The starting design is a nanobody that sits with all three CDR loops against the strands and connecting loops of its target, a DUF2190 family protein from Comamonas.

Target: MSDSPAFEISPAHALARLQATANFADSGPAASTIALYDADERLLVTLTLTKPCGQIAEAGYLVLTQASGGGDMILTSGQAAIGVWATGDGQLIGRGLVTDEAGAGHFKLLGSTGTQLYAGGKAILGETRID

Starting nanobody: QVQLVESGGGSVQAGGSLRLSCAASGSTSGFFAMAWFRQAPGKGREGVAVIRLKPRYADAVKGRFTISQDNAKNTLYLQMNSLKPEDTAMYYCAATSIYSDNSNPFIPEDYQYWGQGTQVTVSS

Co-folded model of the target and the binder:
């Protein structure tokens, strides 16, 4: 059975959706965060984004920006698997998979150890694109 | 507003099975957490099962109950097997879109939305 075609939106409409996402993420006074969990639902680290949370690139995606250039401190060792993006006051924005820069995850981690995080170290957000 | 409506409760003999359903007015995948709580007469609400990132269960029901979601039907389920008289309670569906890093997912005050409840009665 062939699939019905999806409702297709124009490039201008897609841009408007991305701006709405960014505006929602930036609502209120506090910056949004990405909490990183392992497959067993253990919280490993929370990454704090800038406010505004990122920039919309000409290619049509929102590139997220971490507030600390040195990264966020990892509280628990583990292999990051799931990211949860929430507004500063806790409204869920979205969740998705975590990979290194080479993977297809929704949230990317920078560093030579892939998604493996070590307590006491720093987690640095790789190039993370929301589309 | 979000509405949650439970169904599937009833009376059953010990050892029997029931399947509870919770129909949500919005997408079940859009919540941070969805859960089942229960309340026996004269007691507080206690957590039974929750889905945040993965299914988690109260110790009293592990191995007997299974929580699941069907996002195409916007429905949360609780399959209850090997029922015991101690499982007799009003069962409530709950959901929240508020993220919390709290490791205990069974705090009723963390849930924004509640169903009306469905009664489960297990006779010996």
């Amino acid at each position: 059975m062939s699939d019905s075609p999806a409702f297709e939106i124009s490039p201008a409409h897609a841009l408007a959706r991305l701006q709405a996402t960014a505006n929602f993420a930036d609502s209120g006074p506090a910056a949004s965060t990405i909490a990183l969990y392992d497959a067993d639902e253990r919280l490993l680290v929370t990454l704090t984004l800038t406010k505004p949370c990122g920039q919309i690139a000409e290619a049509g995606y929102l590139v997220l920006t971490q507030a600390s250039g040195g990264g966020d401190m990892i509280l628990t060792s583990g292999q990051a698997a799931i990211g949860v993006w929430a507004t500063g006051d806790g409204q869920l924005i979205g969740r998705g998979l975590v990979t290194d820069e080479a993977g297809a995850g929704h949230f990317k981690l920078l560093g030579s150890t892939g998604t493996q995080l070590y307590a006491g170290g720093k987690a640095i957000l790789g190039e993370t694109r929301i589309d | 507003q979000v509405q949650l409506v439970e169904s599937g409760g009833g009376s059953v003999q010990a050892g029997g099975s029931l399947r509870l359903s919770c129909a949500a007015s919005g997408s079940t995948s859009g919540f941070f957490a969805m859960a089942w709580f229960r309340q026996a007469p004269g007691k507080g609400r206690e957590g039974v099962a929750v889905i945040r990132l993965k299914p988690r269960y109260a110790d009293a029901v592990k191995g007997r109950f299974t929580i699941s979601q069907d996002n195409a039907k916007n429905t949360l389920y609780l399959q209850m097997n090997s029922l015991k008289p101690e499982d007799t309670a009003m069962y409530y569906c709950a959901a929240t879109s508020i993220y919390s890093d709290n490791s205990n997912p069974f705090i009723p005050e963390d849930y924004q939305y509640w169903g009306q409840g469905t009664q489960v009665t297990v006779s010996s």

All structures and binding outcomes here are computed predictions, not measurements. Numbering runs sequentially along each chain, not by an antibody scheme.

CDR1 hydrogen-bonds to target R95, CDR2 forms salt bridges with target D40 and E41, and CDR3 pairs its backbone with target G90 and L92. Each candidate mutates the template, the best nanobody so far.

## Candidate 1

G30 grazes target L92, F31 has a backbone hydrogen bond to target R95, and Y99 lies against target A35, Y37, V84 and A86. What does G30N+F31V+Y99E do?

It brings a large predicted loss, with no reliable pose. A carboxylate on that largely nonpolar patch is a plausible cause, though no mutation is isolated.

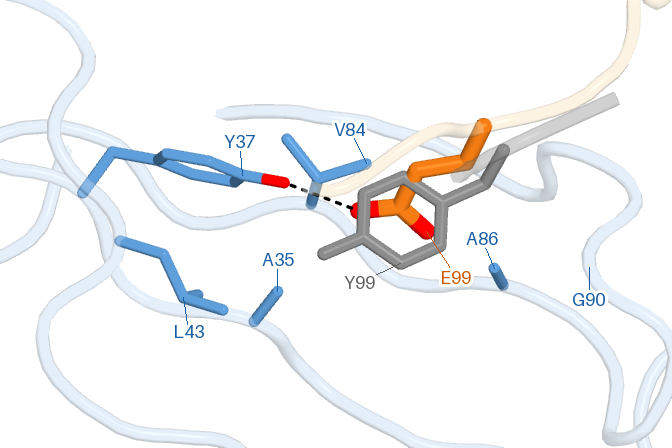
Y99E beside target A35, Y37 and V84, with the old side chain gray, the new orange and target residues blue. In every panel, a dashed line is a polar contact in that particular model; a bond that most other predictions lack is treated as absent in the text.

## Candidate 2

F31 bonds to target R95, R56 forms a salt bridge with target E41, and S97 pairs backbones with target L92. How does F31Q+R56S+S97K fare?

It scores far below the template and cannot be placed confidently. Removing a charge pair or crowding the backbone pairing could each be responsible.

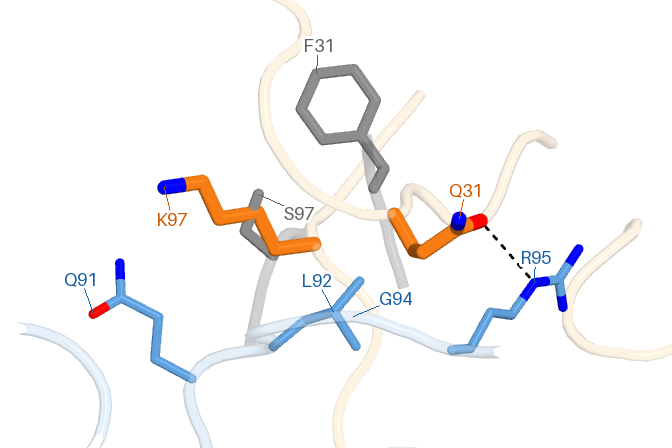
F31Q+S97K with target Q91, L92 and R95.

## Candidate 3

S97 in CDR3 bonds to target L92 through backbone atoms, which tyrosine also has. What happens with S97Y alone?

The modelled interface deteriorates sharply, leaving no dependable pose. A backbone bond requires close approach, and there is probably too little room for a bulky side chain.

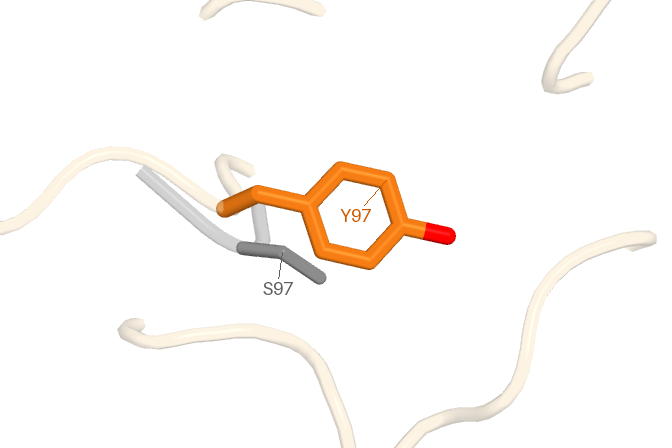
S97Y, with no target residue near enough to draw.

## Candidate 4

Y99 covers the target patch around V84 and hydrogen-bonds to target Y37, while D110 has no lasting contact. What follows from Y99R+D110E?

This is a predicted gain, and it becomes the template. R99 still rests on target A35, V84 and A86 and pairs with G90, but now hydrogen-bonds to target T33 and the backbones of T33 and V84. Binder L53, I98 and S100 gain contacts, while R52 and K54 lose some packing.

Arginine likely suits this site because its hydrocarbon stem covers nonpolar surface while its tip reaches polar atoms. E110 stays off the interface, but its contribution is not separated.

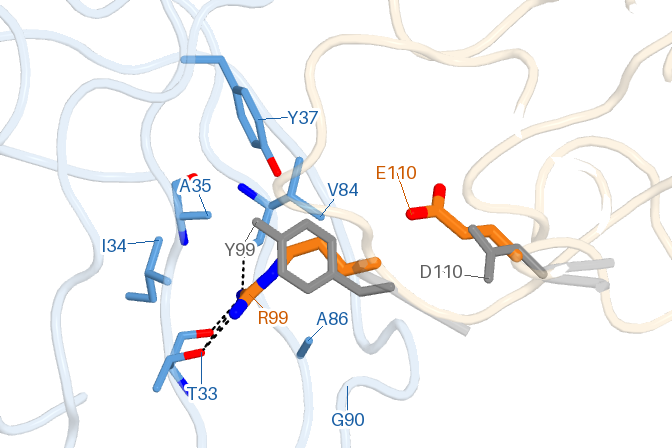
Y99R+D110E with target T33, A35, V84 and A86.

## Candidate 5

G30 brushes target L92, R56 pairs with target E41, and S100 has a backbone hydrogen bond to target Y37. Where does G30A+R56V+S100A land?

It scores far below the template. Both alanines keep the old contacts, but V56 loses the salt bridge and binder D101 leaves target L43. The missing charge is the likeliest culprit, though it is not tested alone.

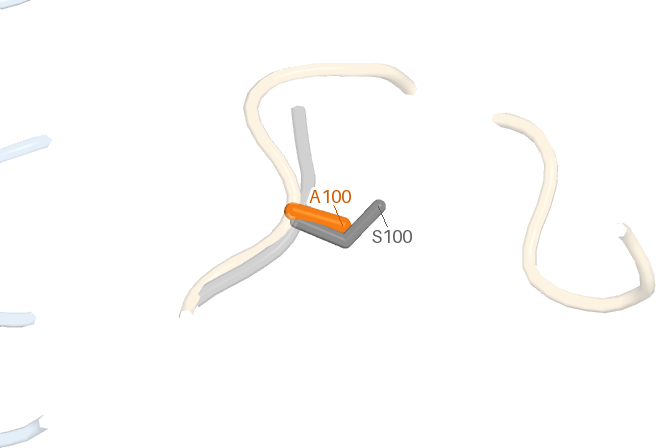
S100A, with no target residue within drawing range.

## Candidate 6

G30 skims target L92, while R52 and S100 make backbone hydrogen bonds to target R95 and Y37, respectively. What comes of G30L+R52Q+S100Y?

The predicted loss is large, and no convincing pose emerges. Enlarging two small residues may distort the loops, but there are no contacts to confirm this.

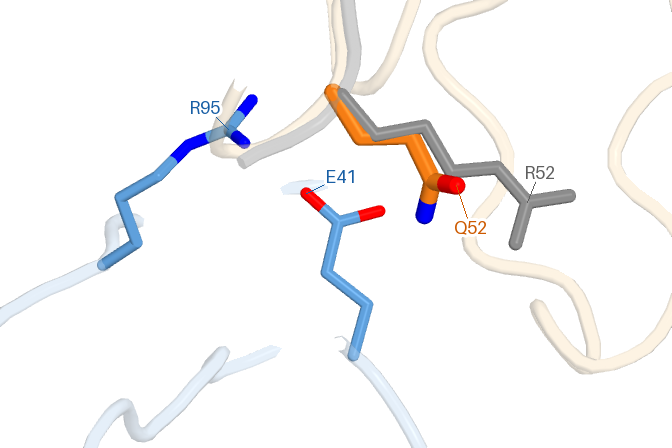
R52Q with target E41 and R95.

## Candidate 7

S103 in CDR3 makes no consistent contact with the target. Does S103H change anything?

The modelled interface improves, and the mutation joins the template. H103 hydrogen-bonds to the backbone of target D40 and leans on target E41 and R42. Its polar ring apparently spans a gap that serine cannot.

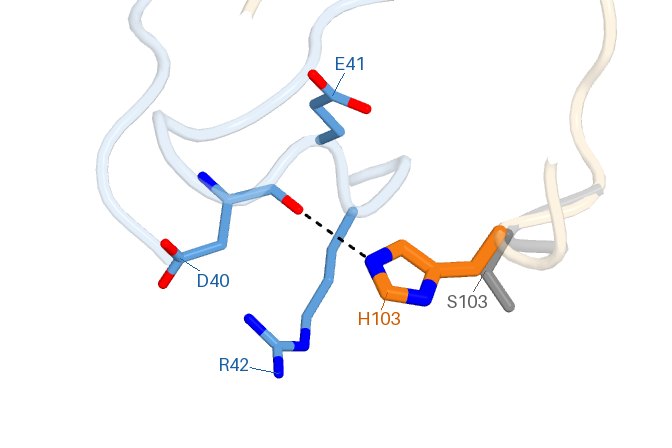
S103H with target D40, E41 and R42.

## Candidate 8

H103 touches the target loop of D40, E41 and R42, which carries both kinds of charge. How does H103E compare?

It scores below the template. E103 forms a salt bridge with target R42 but gives up the packing and hydrogen bond. An exposed charge pair beside two acidic residues is probably worth less than the ring's fit.

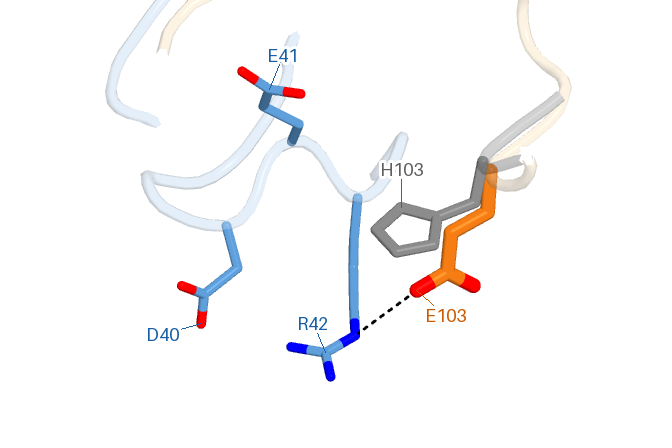
H103E with target D40, E41 and R42.

## Candidate 9

R56 in CDR2 lies against target E41 and forms a salt bridge with it. What is the effect of R56H?

The result is a predicted loss. H56 still touches and hydrogen-bonds to target E41, and binder R52 and L53 gain packing. Mostly neutral histidine seems unable to replace a full positive charge here.

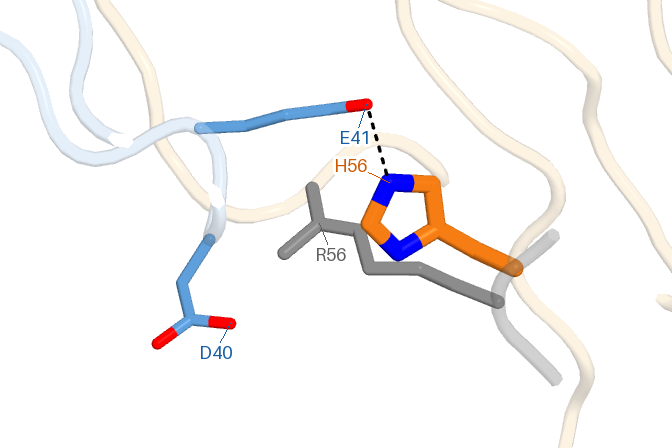
R56H with target D40 and E41.

## Candidate 10

H103 bonds to target D40 and rests against target E41 and R42. What does H103T bring?

The modelled interface deteriorates. T103, like the original serine, finds no stable contact, which suggests that polarity without reach is insufficient.

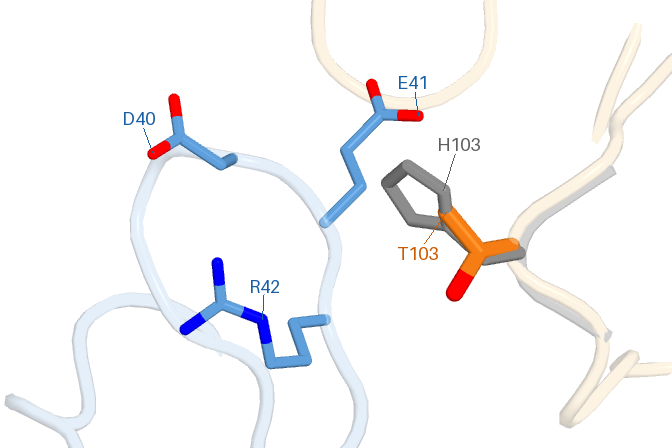
H103T with target D40, E41 and R42.

## Candidate 11

L53 sits against target E41 and I82, K54 forms a salt bridge with target D40, and S100 bonds to target Y37. How does L53K+K54T+S100W turn out?

A large predicted loss follows, with the pose uncertain. Lysine beside a nonpolar surface, a removed salt bridge and tryptophan's bulk are all possible causes.

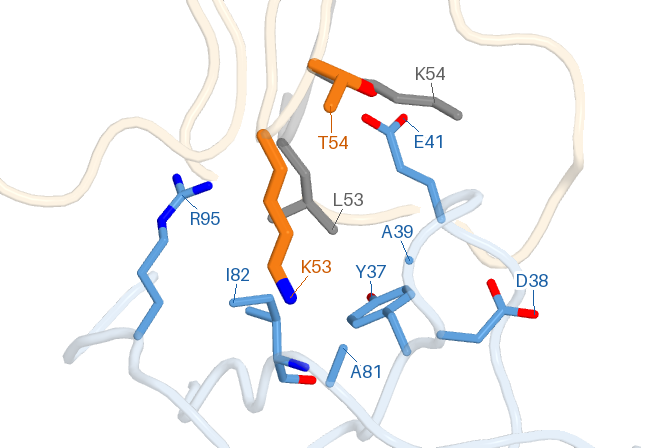
L53K+K54T laid onto the template's pose, with target Y37, E41 and I82.

## Candidate 12

T28 has no regular contact, L53 meets target E41 and I82, and D101 rests on target L43. What happens with T28I+L53F+D101P?

It scores above the template, and all three mutations carry forward. F53 keeps leucine's contacts and adds target Y37 and V84. I28 stays off the interface, and P101 only grazes target Y37 and L43. The larger ring plausibly fills a hydrophobic hollow, and proline may stiffen CDR3, but their shares are unknown.

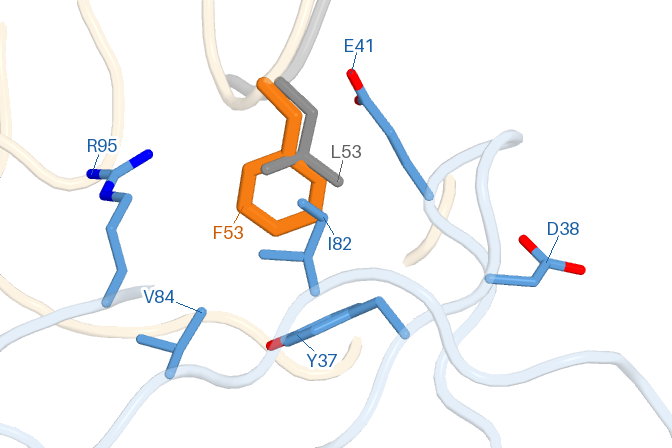
L53F with target Y37, E41, I82 and V84.

## Candidate 13

F53 reaches target V84, R99 bonds to target T33, and H103 lies on the target's D40 loop. What does F53L+R99Y+H103E do?

The modelled interface deteriorates greatly. L53 falls short of target V84, Y99 trades arginine's side-chain hydrogen bonds for one to target Y37, and E103 has no steady partner. Binder S100 also loses its bond, although K54 gains packing. The separate losses probably add up.

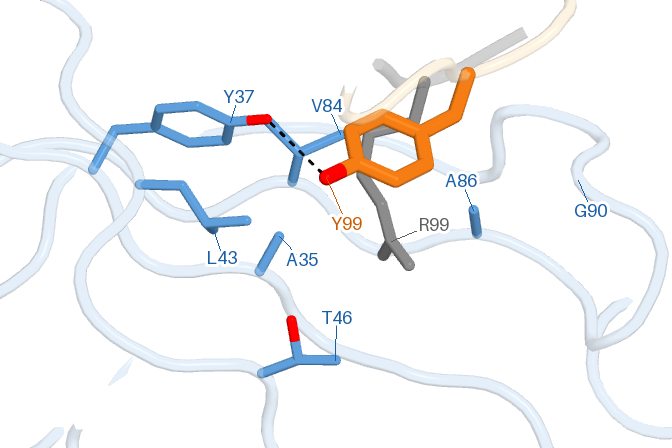
R99Y with target A35, Y37, V84 and A86.

## Candidate 14

F53 contacts target Y37, E41, I82 and V84, I98 lies on target G90 and Q91, and R99 bonds to target T33, V84 and G90. Where does F53H+I98L+R99P fall?

It scores far below the template. H53 loses target Y37 and V84, L98 keeps only target Q91, and binder H103 slips off target E41. P99 touches target V84 and L92 but makes none of arginine's hydrogen bonds. Proline has neither a polar tip nor a backbone NH, which likely contributes.

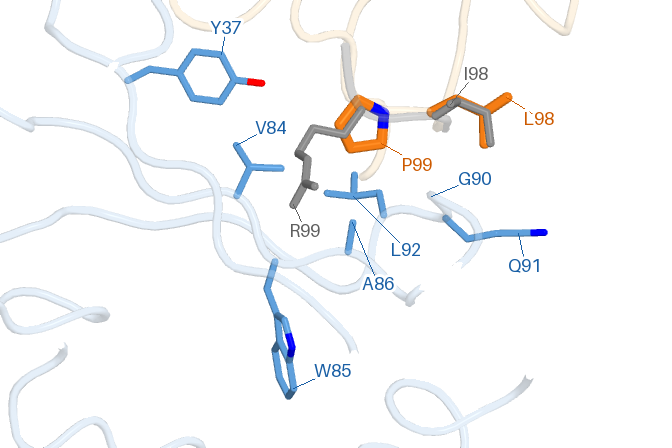
I98L+R99P with target V84, G90, Q91 and L92.

## Candidate 15

F32 nestles against target Y37 and V84, R52 leans on target E41, and both have backbone hydrogen bonds to target R95. What results from F32W+R52Y?

There is a large predicted loss and no trustworthy pose. Bulkier rings may overcrowd this region, though either mutation could be responsible.

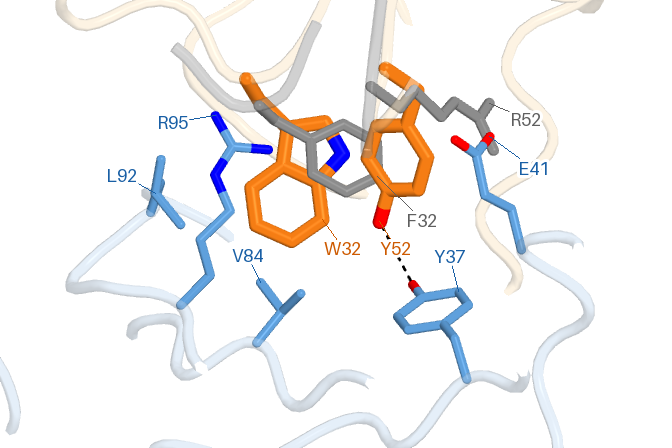
F32W+R52Y with target Y37, E41, V84 and R95.

## Candidate 16

F32, F53 and R99, one from each CDR, converge on target V84. How does F32Y+F53P+R99Y fare?

The modelled interface deteriorates severely, and the placement becomes unreliable. Proline may bend CDR2 while removing its ring, and Y32 may bury a hydroxyl. Y99 docks in other designs, so it seems unlikely to explain this alone.

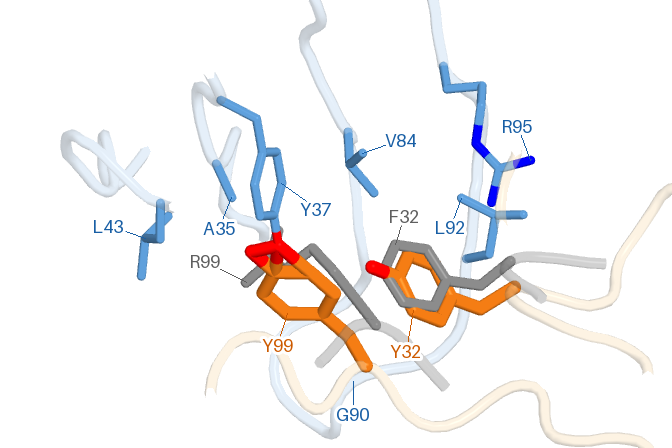
F32Y+R99Y with target A35, Y37, V84 and R95.

## Candidate 17

F31 and R52 bond to target R95, R52 also touches target E41, and S100 bonds to target Y37. What does F31Y+R52A+S100N yield?

The predicted loss is large. Both backbone bonds to target R95 survive, but A52 no longer meets target E41, N100 has no stable contact, and binder H103 loses its hold on the target loop. This suggests a shift in CDR3, without showing which mutation causes it.

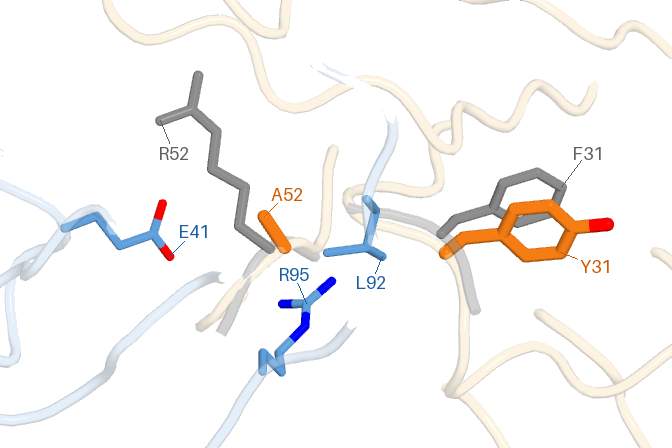
F31Y+R52A with target E41, L92 and R95.

## What the target wants

The best design is candidate 12, which carries T28I+L53F+Y99R+D101P+S103H+D110E and scores far above the start, with a confidently predicted interface.

Final nanobody: QVQLVESGGGSVQAGGSLRLSCAASGSISGFFAMAWFRQAPGKGREGVAVIRFKPRYADAVKGRFTISQDNAKNTLYLQMNSLKPEDTAMYYCAATSIRSPNHNPFIPEEYQYWGQGTQVTVSS

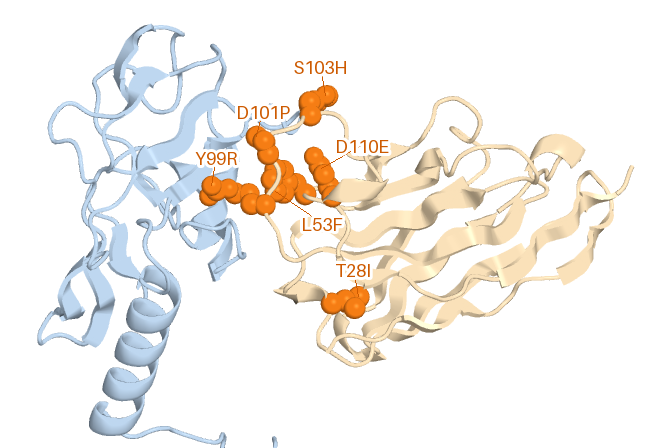
The final complex, with the target pale blue, the binder pale orange and side chains that differ from the start as orange spheres.

The predictions favor a hydrophobic center, with binder F32 and F53 against target Y37 and V84. Beside it, they favor arginine at 99, which combines packing with hydrogen bonds around target T33. The target's charged loop is best met by positive K54 and R56 opposite its D40 and E41, and by histidine at binder position 103, which outscores serine, threonine and glutamate.

Backbone hydrogen bonds from binder positions 31, 32, 52, 97, 99 and 100 also carry the interface, so loop shape probably matters alongside side-chain chemistry. Single mutations argue against a bulky ring at 97, loss of charge at 56, and short or acidic residues at 103. Less certainly, because the evidence comes from combined mutations, the predictions disfavor polar residues or proline at 53, glutamate or proline at 99, replacing R52, and larger side chains at 32 and 100.